Tuning a minibinder against a PaaX family regulator

The starting design is a helical minibinder of 90 residues, modelled against the PaaX family transcriptional regulator C-terminal domain-containing protein from Nocardia tengchongensis. Nothing here was measured: the structures and binding effects are all computational predictions.

Target sequence: MIREDATIDAGELYDVAAALGMTDQQVRLCIKRVVAEGLFTHEGRGRKAVLRATEDTRAALAPELDYLRLMYAQDRRQVSWDGTWHLAAFAVPETDRTARDAMRNTLVELGGAPIQGGLYVSAHPWEERISAAASEFGIAGNLTTLHTGDLAVGGFTEARELAAHLWPLDRLAAGHERLLGIAEHVRSALPAADATERITLAITLVAEFDRAHDPDPLLPPELLPQPWAGAAARAVVAECWAALDATPLPPIRLFRWYAEAVAEITTGDQTEHRLPATP

Starting binder sequence: EEETNLEILRKLIRRARERFPDEEDARTFDFAERKVDRLEDDGDDDDDRIFFLFFVIIFILYKRERGIPSGSSNDEITLRFIARFFFFAR

Modelled complex:
Amino acid sequence: MIREDATIDAGELYDVAAALGMTDQQVRLCIKRVVAEGLFTHEGRGRKAVLRATEDTRAALAPELDYLRLMYAQDRRQVSWDGTWHLAAFAVPETDRTARDAMRNTLVELGGAPIQGGLYVSAHPWEERISAAASEFGIAGNLTTLHTGDLAVGGFTEARELAAHLWPLDRLAAGHERLLGIAEHVRSALPAADATERITLAITLVAEFDRAHDPDPLLPPELLPQPWAGAAARAVVAECWAALDATPLPPIRLFRWYAEAVAEITTGDQTEHRLPATP
Amino acid sequence: EEETNLEILRKLIRRARERFPDEEDARTFDFAERKVDRLEDDGDDDDDRIFFLFFVIIFILYKRERGIPSGSSNDEITLRFIARFFFFAR
């Protein structure tokens, strides 16, 4: 049950989790994790316990909204790349394979591209985040960082040629072209859609939006082929959200944070943004 | 235009069954319909529990659209959706 004070009875959460195919043990671990992460407080015991959303819950979601804002700010050319490449190198002993793999995964998740064994590059500042990760993994002493405006890889020195060499731009573009087709379908279906179909279309749109953006490093437009497929897809997605928001249903409020990014783009109240470290 | 939230929810469940006819999904939709029936017996059309059931069905549909398998691998996605739901449900 959702209350004005943002509380939920644990019994209702167990019932929801059962509908999702989760065991009681999985639910307890999820509750423990969300409490430990400061998203909720846990009051009482068993099914009569109450979970309460914290003020920190809003702060924990802010990076996701900032990521959406940066995406649309880049599309509108309200922010620009400063010409700086950010490099990270690490080398760990073979006996510490777990830390090596964790660090590699972190760098890739932050949008980094591998150059050669242990060397990675980003178009966005990431030093604070990768230093924290290296410390967490116990390899801070094995991490080297630098940034430069002058990078050459395999004979490529021009920034757009470097980006095309380092990132799988064709694969990213194909993913965005798929999203565009779905968004165009949603746009065409919305005028005649009943309440249930509007919800279904919104679910499809969000799921396919996330699928296209999961692998996307949000490279600055200066580094991308023009026109960029991602910008083209997002423009139609924004139209779909505006149409959904024009006659909102209460259940569609579950997608409010996508709608907030669209509203900010249309009002022009976004200022300077940088890529958030977490997608 | 004057559909109740419970009527919209029942239609959503029906369309979800048509889209995803797997036996595992069918159990989940049966469970959700029993919860709808209990809410209808209570006679409260704007109960917060109705929005909770919308969350359940929407999340299942989102996972299926993403191709995310059922089981334990969805903990981060589940946490993210729970946080979004409670943060923005007011």

The binder's third and fourth helices supply most of the interface. The third lies against target residues including Val16, Leu20, Ile199, Ile203 and Leu254, while the fourth meets the target's Val34, Phe40, Leu61 and Trp257 and forms salt bridges with its Arg33 and Glu64. The first helix rests near target Thr196, and the second touches target Ala19. Each trial alters the best design so far, called the reference, and is compared with it. Substitutions always refer to the binder.

1. Would E65L, L79F and F88Y together hurt the binder's grip on the target? No, they are predicted to improve it. In the third helix, Glu65 sits near the like charge of target Glu208. Leucine removes that pairing, keeps the backbone hydrogen bond to target Arg211, and extends the packing from target Ala207 to Ile203 and Thr204. In the fourth helix, Phe79 keeps target Val34 but loses Arg33, and Tyr88 adds a hydrogen bond to target Glu260. Trading repulsion for nonpolar contact plausibly helps, though no single substitution can take the credit. All three enter the reference.

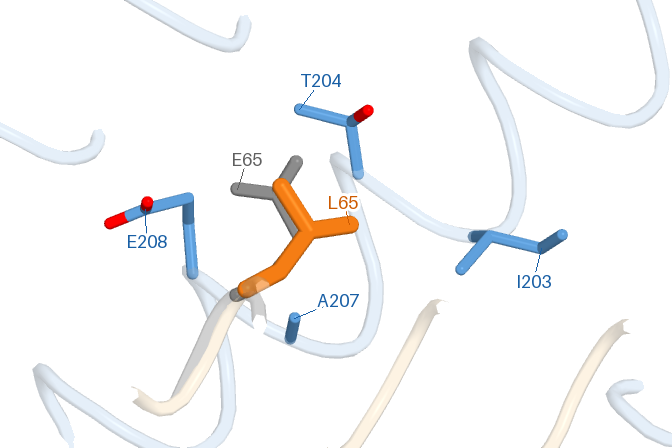
E65L beside target Ile203, Thr204, Ala207 and Glu208, with the old side chain in gray, the new one in orange and target residues in blue. Throughout, dashed lines are the polar contacts of just the one model drawn; the text goes by what most predictions agree on, which may be fewer bonds.

2. After L65Q, F85V and R90M, how well does this binder bind? Far less well, by prediction. In the reference, Leu65 lies against target Ile203, Thr204 and Ala207, the fourth helix's Phe85 meets target Leu254, and the terminal Arg90 only grazes the target. The variant cannot be placed reliably, so its contacts are unknown. Polar glutamine and smaller valine may both sacrifice hydrophobic packing. The reference stands.

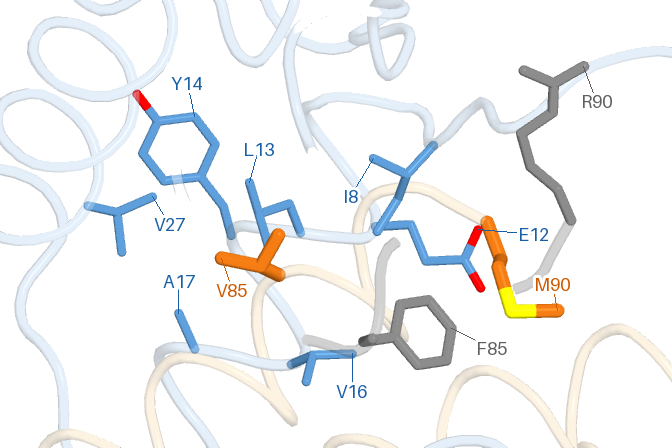
R90M and F85V overlaid on the reference pose, with target residues including Ile8, Leu13 and Val16.

3. What do G71Y, F79I and R84I do to binding? They severely impair it in the model, and the binder shifts position. Replacing Arg84 removes a salt bridge to target Glu64, leaving an isoleucine against target Leu61. Binder residue 79 moves from target Val34 to Ile203, and the first helix loses contacts with target Asp194 and Thr196. Loop position 71 has no stable contact before or after. The lost charge pair and aromatic ring are both suspects, and none of the substitutions is kept.

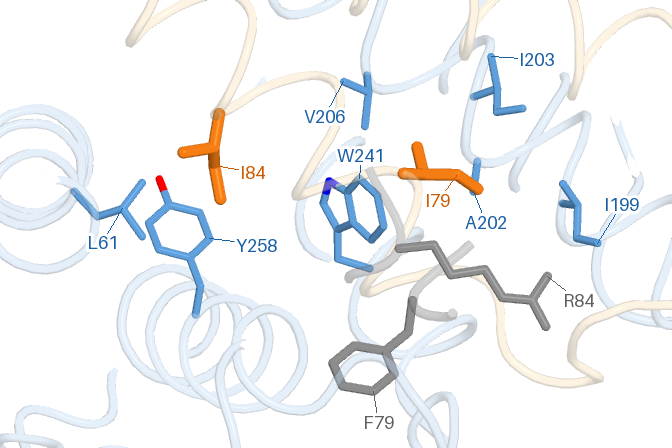
F79I and R84I, with the old binder overlaid on the new pose, near target Leu61, Ile199 and Ile203.

4. Suppose I8Y goes in: what happens to binding? Predicted binding falls sharply. The first helix's Ile8 rests on target Ala195 and makes a backbone hydrogen bond to target Thr196. With tyrosine, no dependable arrangement emerges. A long ring with a polar tip may simply not fit where the helix comes so close to the target. Isoleucine stays.

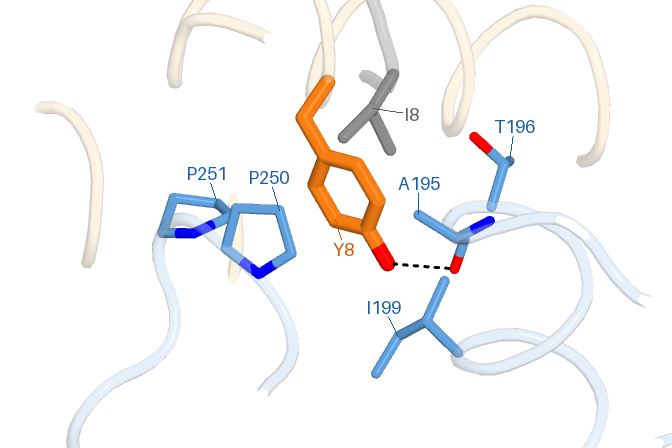
I8Y with target Ala195, Thr196, Ile199, Pro250 and Pro251.

5. Can I order L12Q, D47S and L65I without worrying about losing binding? No, binding is expected to drop steeply. In the reference, the first helix's Leu12 covers target Thr196 and Ile199, loop residue Asp47 touches target Met1, and Leu65 meets the patch around target Ile203. The variant's placement is uncertain. Glutamine brings polarity to a largely nonpolar contact, and beta-branched isoleucine suits helices less well than leucine, but these possible costs cannot be separated. The reference is unchanged.

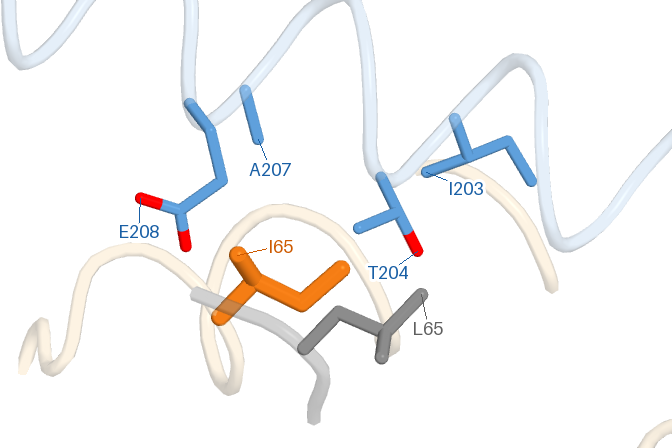
L65I with target Ile203, Thr204, Ala207 and Glu208.

6. Would L12M hurt the binder's grip? Yes, it is predicted to weaken it greatly. Methionine is hydrophobic and close to leucine in size, yet the model finds no convincing way to seat this variant. Perhaps target Thr196 and Ile199 suit leucine's compact branch better than a flexible chain, although the contacts do not explain so large a loss. The binder keeps Leu12.

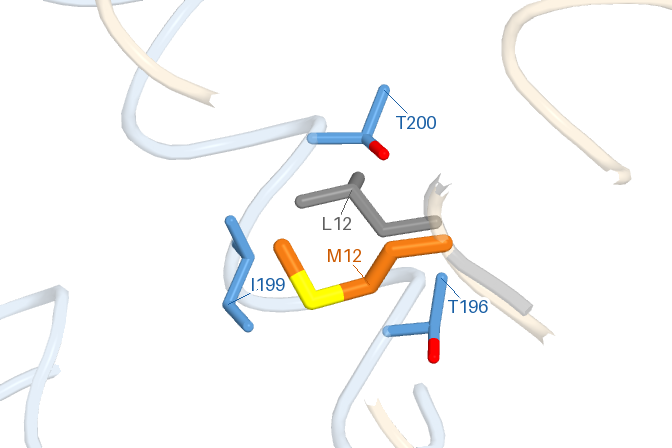
L12M overlaid on the reference pose, with target Thr196, Ile199 and Thr200.

7. After F51Y, how well does the binder bind? Much less well, according to the prediction. Phe51, in the third helix, nestles against target Pro250 and Leu254, while the variant has no trustworthy bound structure. Tyrosine adds only a hydroxyl, which suggests that this nonpolar spot lacks either room or a hydrogen bond partner for it. Phenylalanine remains.

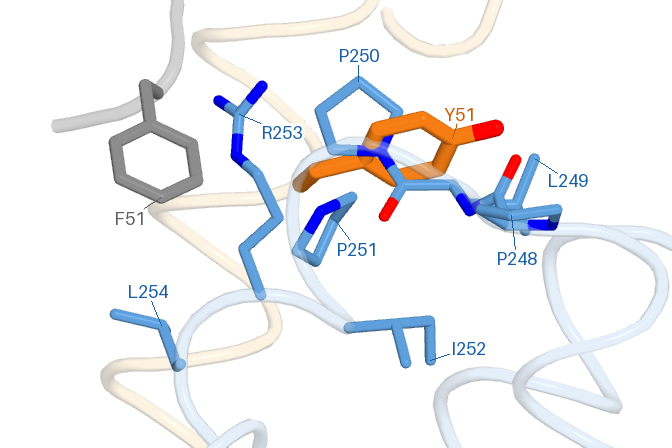
F51Y overlaid on the reference pose, with the target stretch from Pro248 to Leu254.

8. What does A83L do to binding? It enhances predicted binding. The fourth helix's Ala83 hardly reaches target Thr57 and Leu61, whereas leucine presses against target Phe40 and Leu61, apparently filling spare hydrophobic space. Elsewhere, binder Phe55, Phe79 and Ile82 gain contacts with target Leu20, Leu13 and Val16, respectively, while binder Thr28 lets go of target Ala19 and binder Asp48 stops packing against target Arg3. A83L joins the reference.

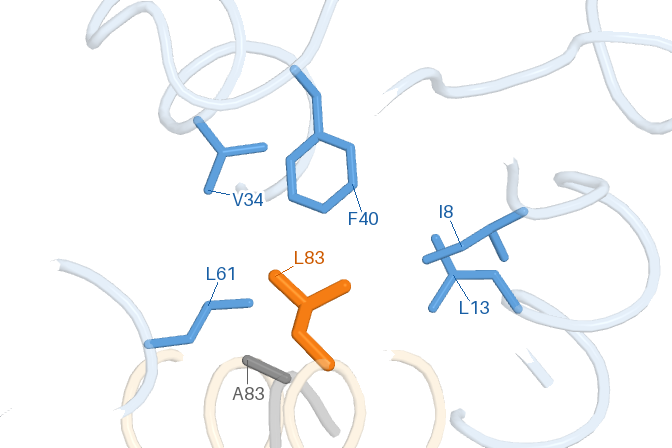
A83L, with the old binder overlaid on the new pose, among target Ile8, Leu13, Val34, Phe40 and Leu61.

9. If I introduce L61D, what happens to binding? Computed binding decreases. The binder's Leu61, in the third helix, touches target Ile203, and so does the aspartate. The likely cost is holding a charged group against a hydrocarbon side chain. A new salt bridge between binder Arg80 and target Glu37 does not make up the difference, so leucine is retained.

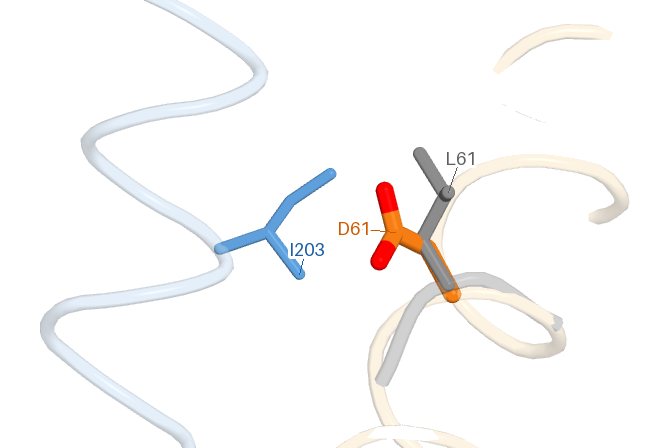
L61D next to target Ile203.

10. Can I order L61F, I82E and F87W without risking binding? No, the prediction is that binding drops. The fourth helix's Ile82 sits among target Val16, Ala17 and Leu20, but glutamate finds no lasting contact. Binder Phe61 adds target Thr200 to its Ile203 contact, and binder Trp87 keeps target Arg58 and Leu61 while losing Ile2 and Thr57. The binder also shifts, drawing its Phe55 away from target Leu20. Charge at a nonpolar patch is a reasonable explanation, but the larger rings could contribute. All three are dropped.

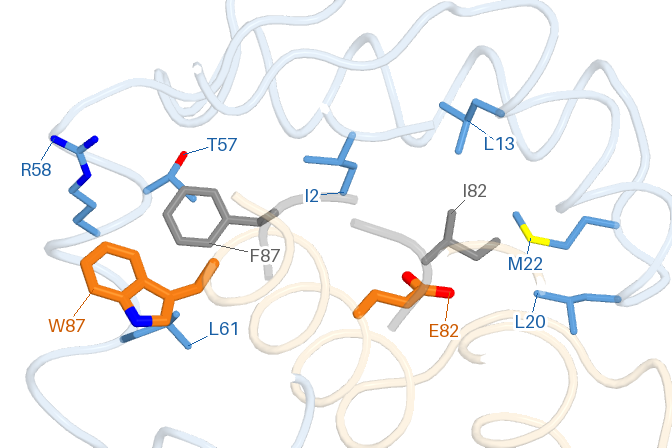
F87W and I82E with target residues including Leu20, Thr57, Arg58 and Leu61.

11. Would A89M hurt the binder's hold on the target? No, the modelled hold improves. At the end of the fourth helix, Ala89 just brushes target Arg253. Methionine reaches target Pro251 and Leu254 and gains a backbone hydrogen bond to Arg253, so its length probably helps anchor the helix end. Nearby packing rearranges, with binder Phe81 gaining target Leu254 as binder Phe51 loses it. A89M is carried forward.

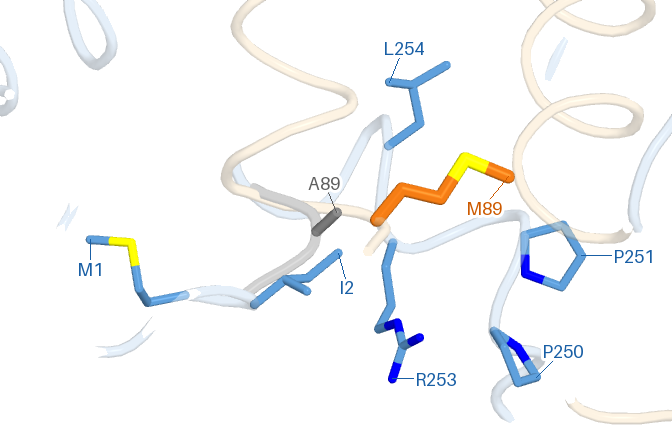
A89M with target residues including Pro250, Pro251, Arg253 and Leu254.

12. After D75P, how well does the binder bind? About as well as before, the model suggests. Binder Asp75 touches target Met22 and hydrogen bonds to target Gln26. Proline keeps only packing against Gln26, while binder Phe79 picks up Met22. The position lies near the start of the fourth helix, where proline is often tolerated, which may explain the neutral result. With no clear gain, the reference keeps aspartate.

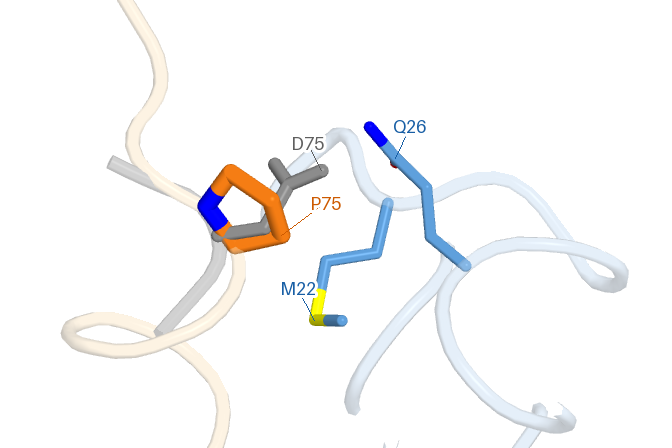
D75P beside target Met22 and Gln26.

13. What do K11E, L61V and Y88N do to binding? They are predicted to impair it badly. In the reference, binder Lys11 touches target Thr196, binder Leu61 meets target Ile203, and binder Tyr88 lies against target Leu61, Arg256 and Trp257. No reliable pose shows what replaces these contacts. Two side chains shrink and a first-helix charge reverses, and any of those changes could matter. None is adopted.

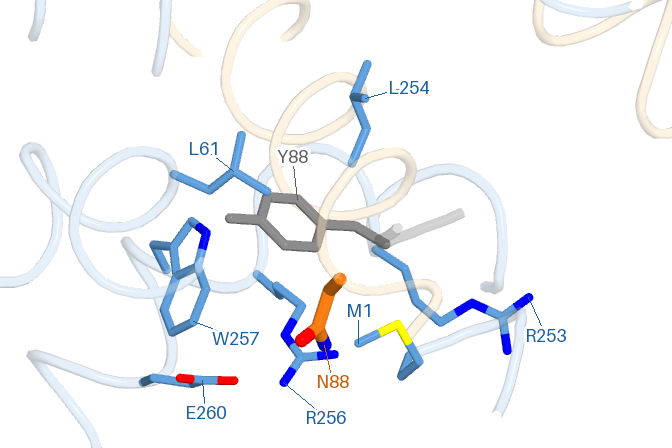
Y88N overlaid on the reference pose, with target residues including Leu61, Arg256, Trp257 and Glu260.

14. Suppose I make F59Y: what happens to binding? Predicted binding stays about the same. Either ring at this third-helix position rests on target Leu20, so the hydroxyl seems to be accommodated, unlike at binder position 51. Elsewhere, binder Arg84 gains a hydrogen bond to the backbone of target Leu61, and binder Phe52 loses target Ala19. The reference keeps phenylalanine.

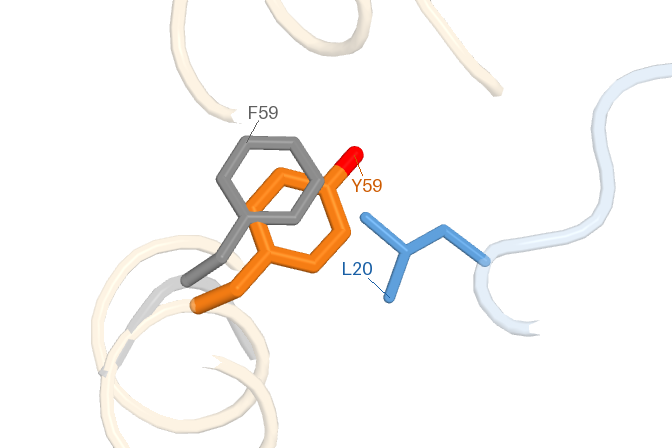
F59Y beside target Leu20.

The best design overall comes from trial 11 and carries E65L, L79F, A83L, F88Y and A89M. It is predicted to bind far better than the starting design, and its interface is modelled with confidence.

Final binder sequence: EEETNLEILRKLIRRARERFPDEEDARTFDFAERKVDRLEDDGDDDDDRIFFLFFVIIFILYKRLRGIPSGSSNDEITFRFILRFFFYMR

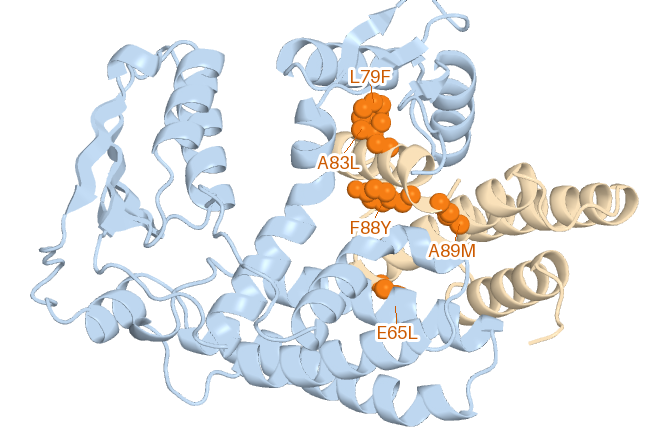
The whole final complex, with the target in pale blue, the binder in pale orange and side chains that differ from the start as orange spheres.

Against this target, the predictions favor broad hydrophobic packing from the binder's third and fourth helices. The clearest gains come from lengthening side chains that fall short of nonpolar surface: leucine at 83 for target Phe40 and Leu61, and methionine at 89 for target Pro251 and Leu254. Binder Leu65, Phe79 and Tyr88 are favored as a group. Around this core, the best model keeps salt bridges from binder Arg84 to target Glu64 and from binder Arg66 to target Asp210 and Asp214.

The predictions also favor keeping binder Ile8, Leu12 and Phe51, where the single replacements tried are all very costly. They argue against negative charge at binder position 61 and, less certainly, at 82, both of which face nonpolar target side chains. Proline at 75 and tyrosine at 59 appear tolerated but bring no clear benefit.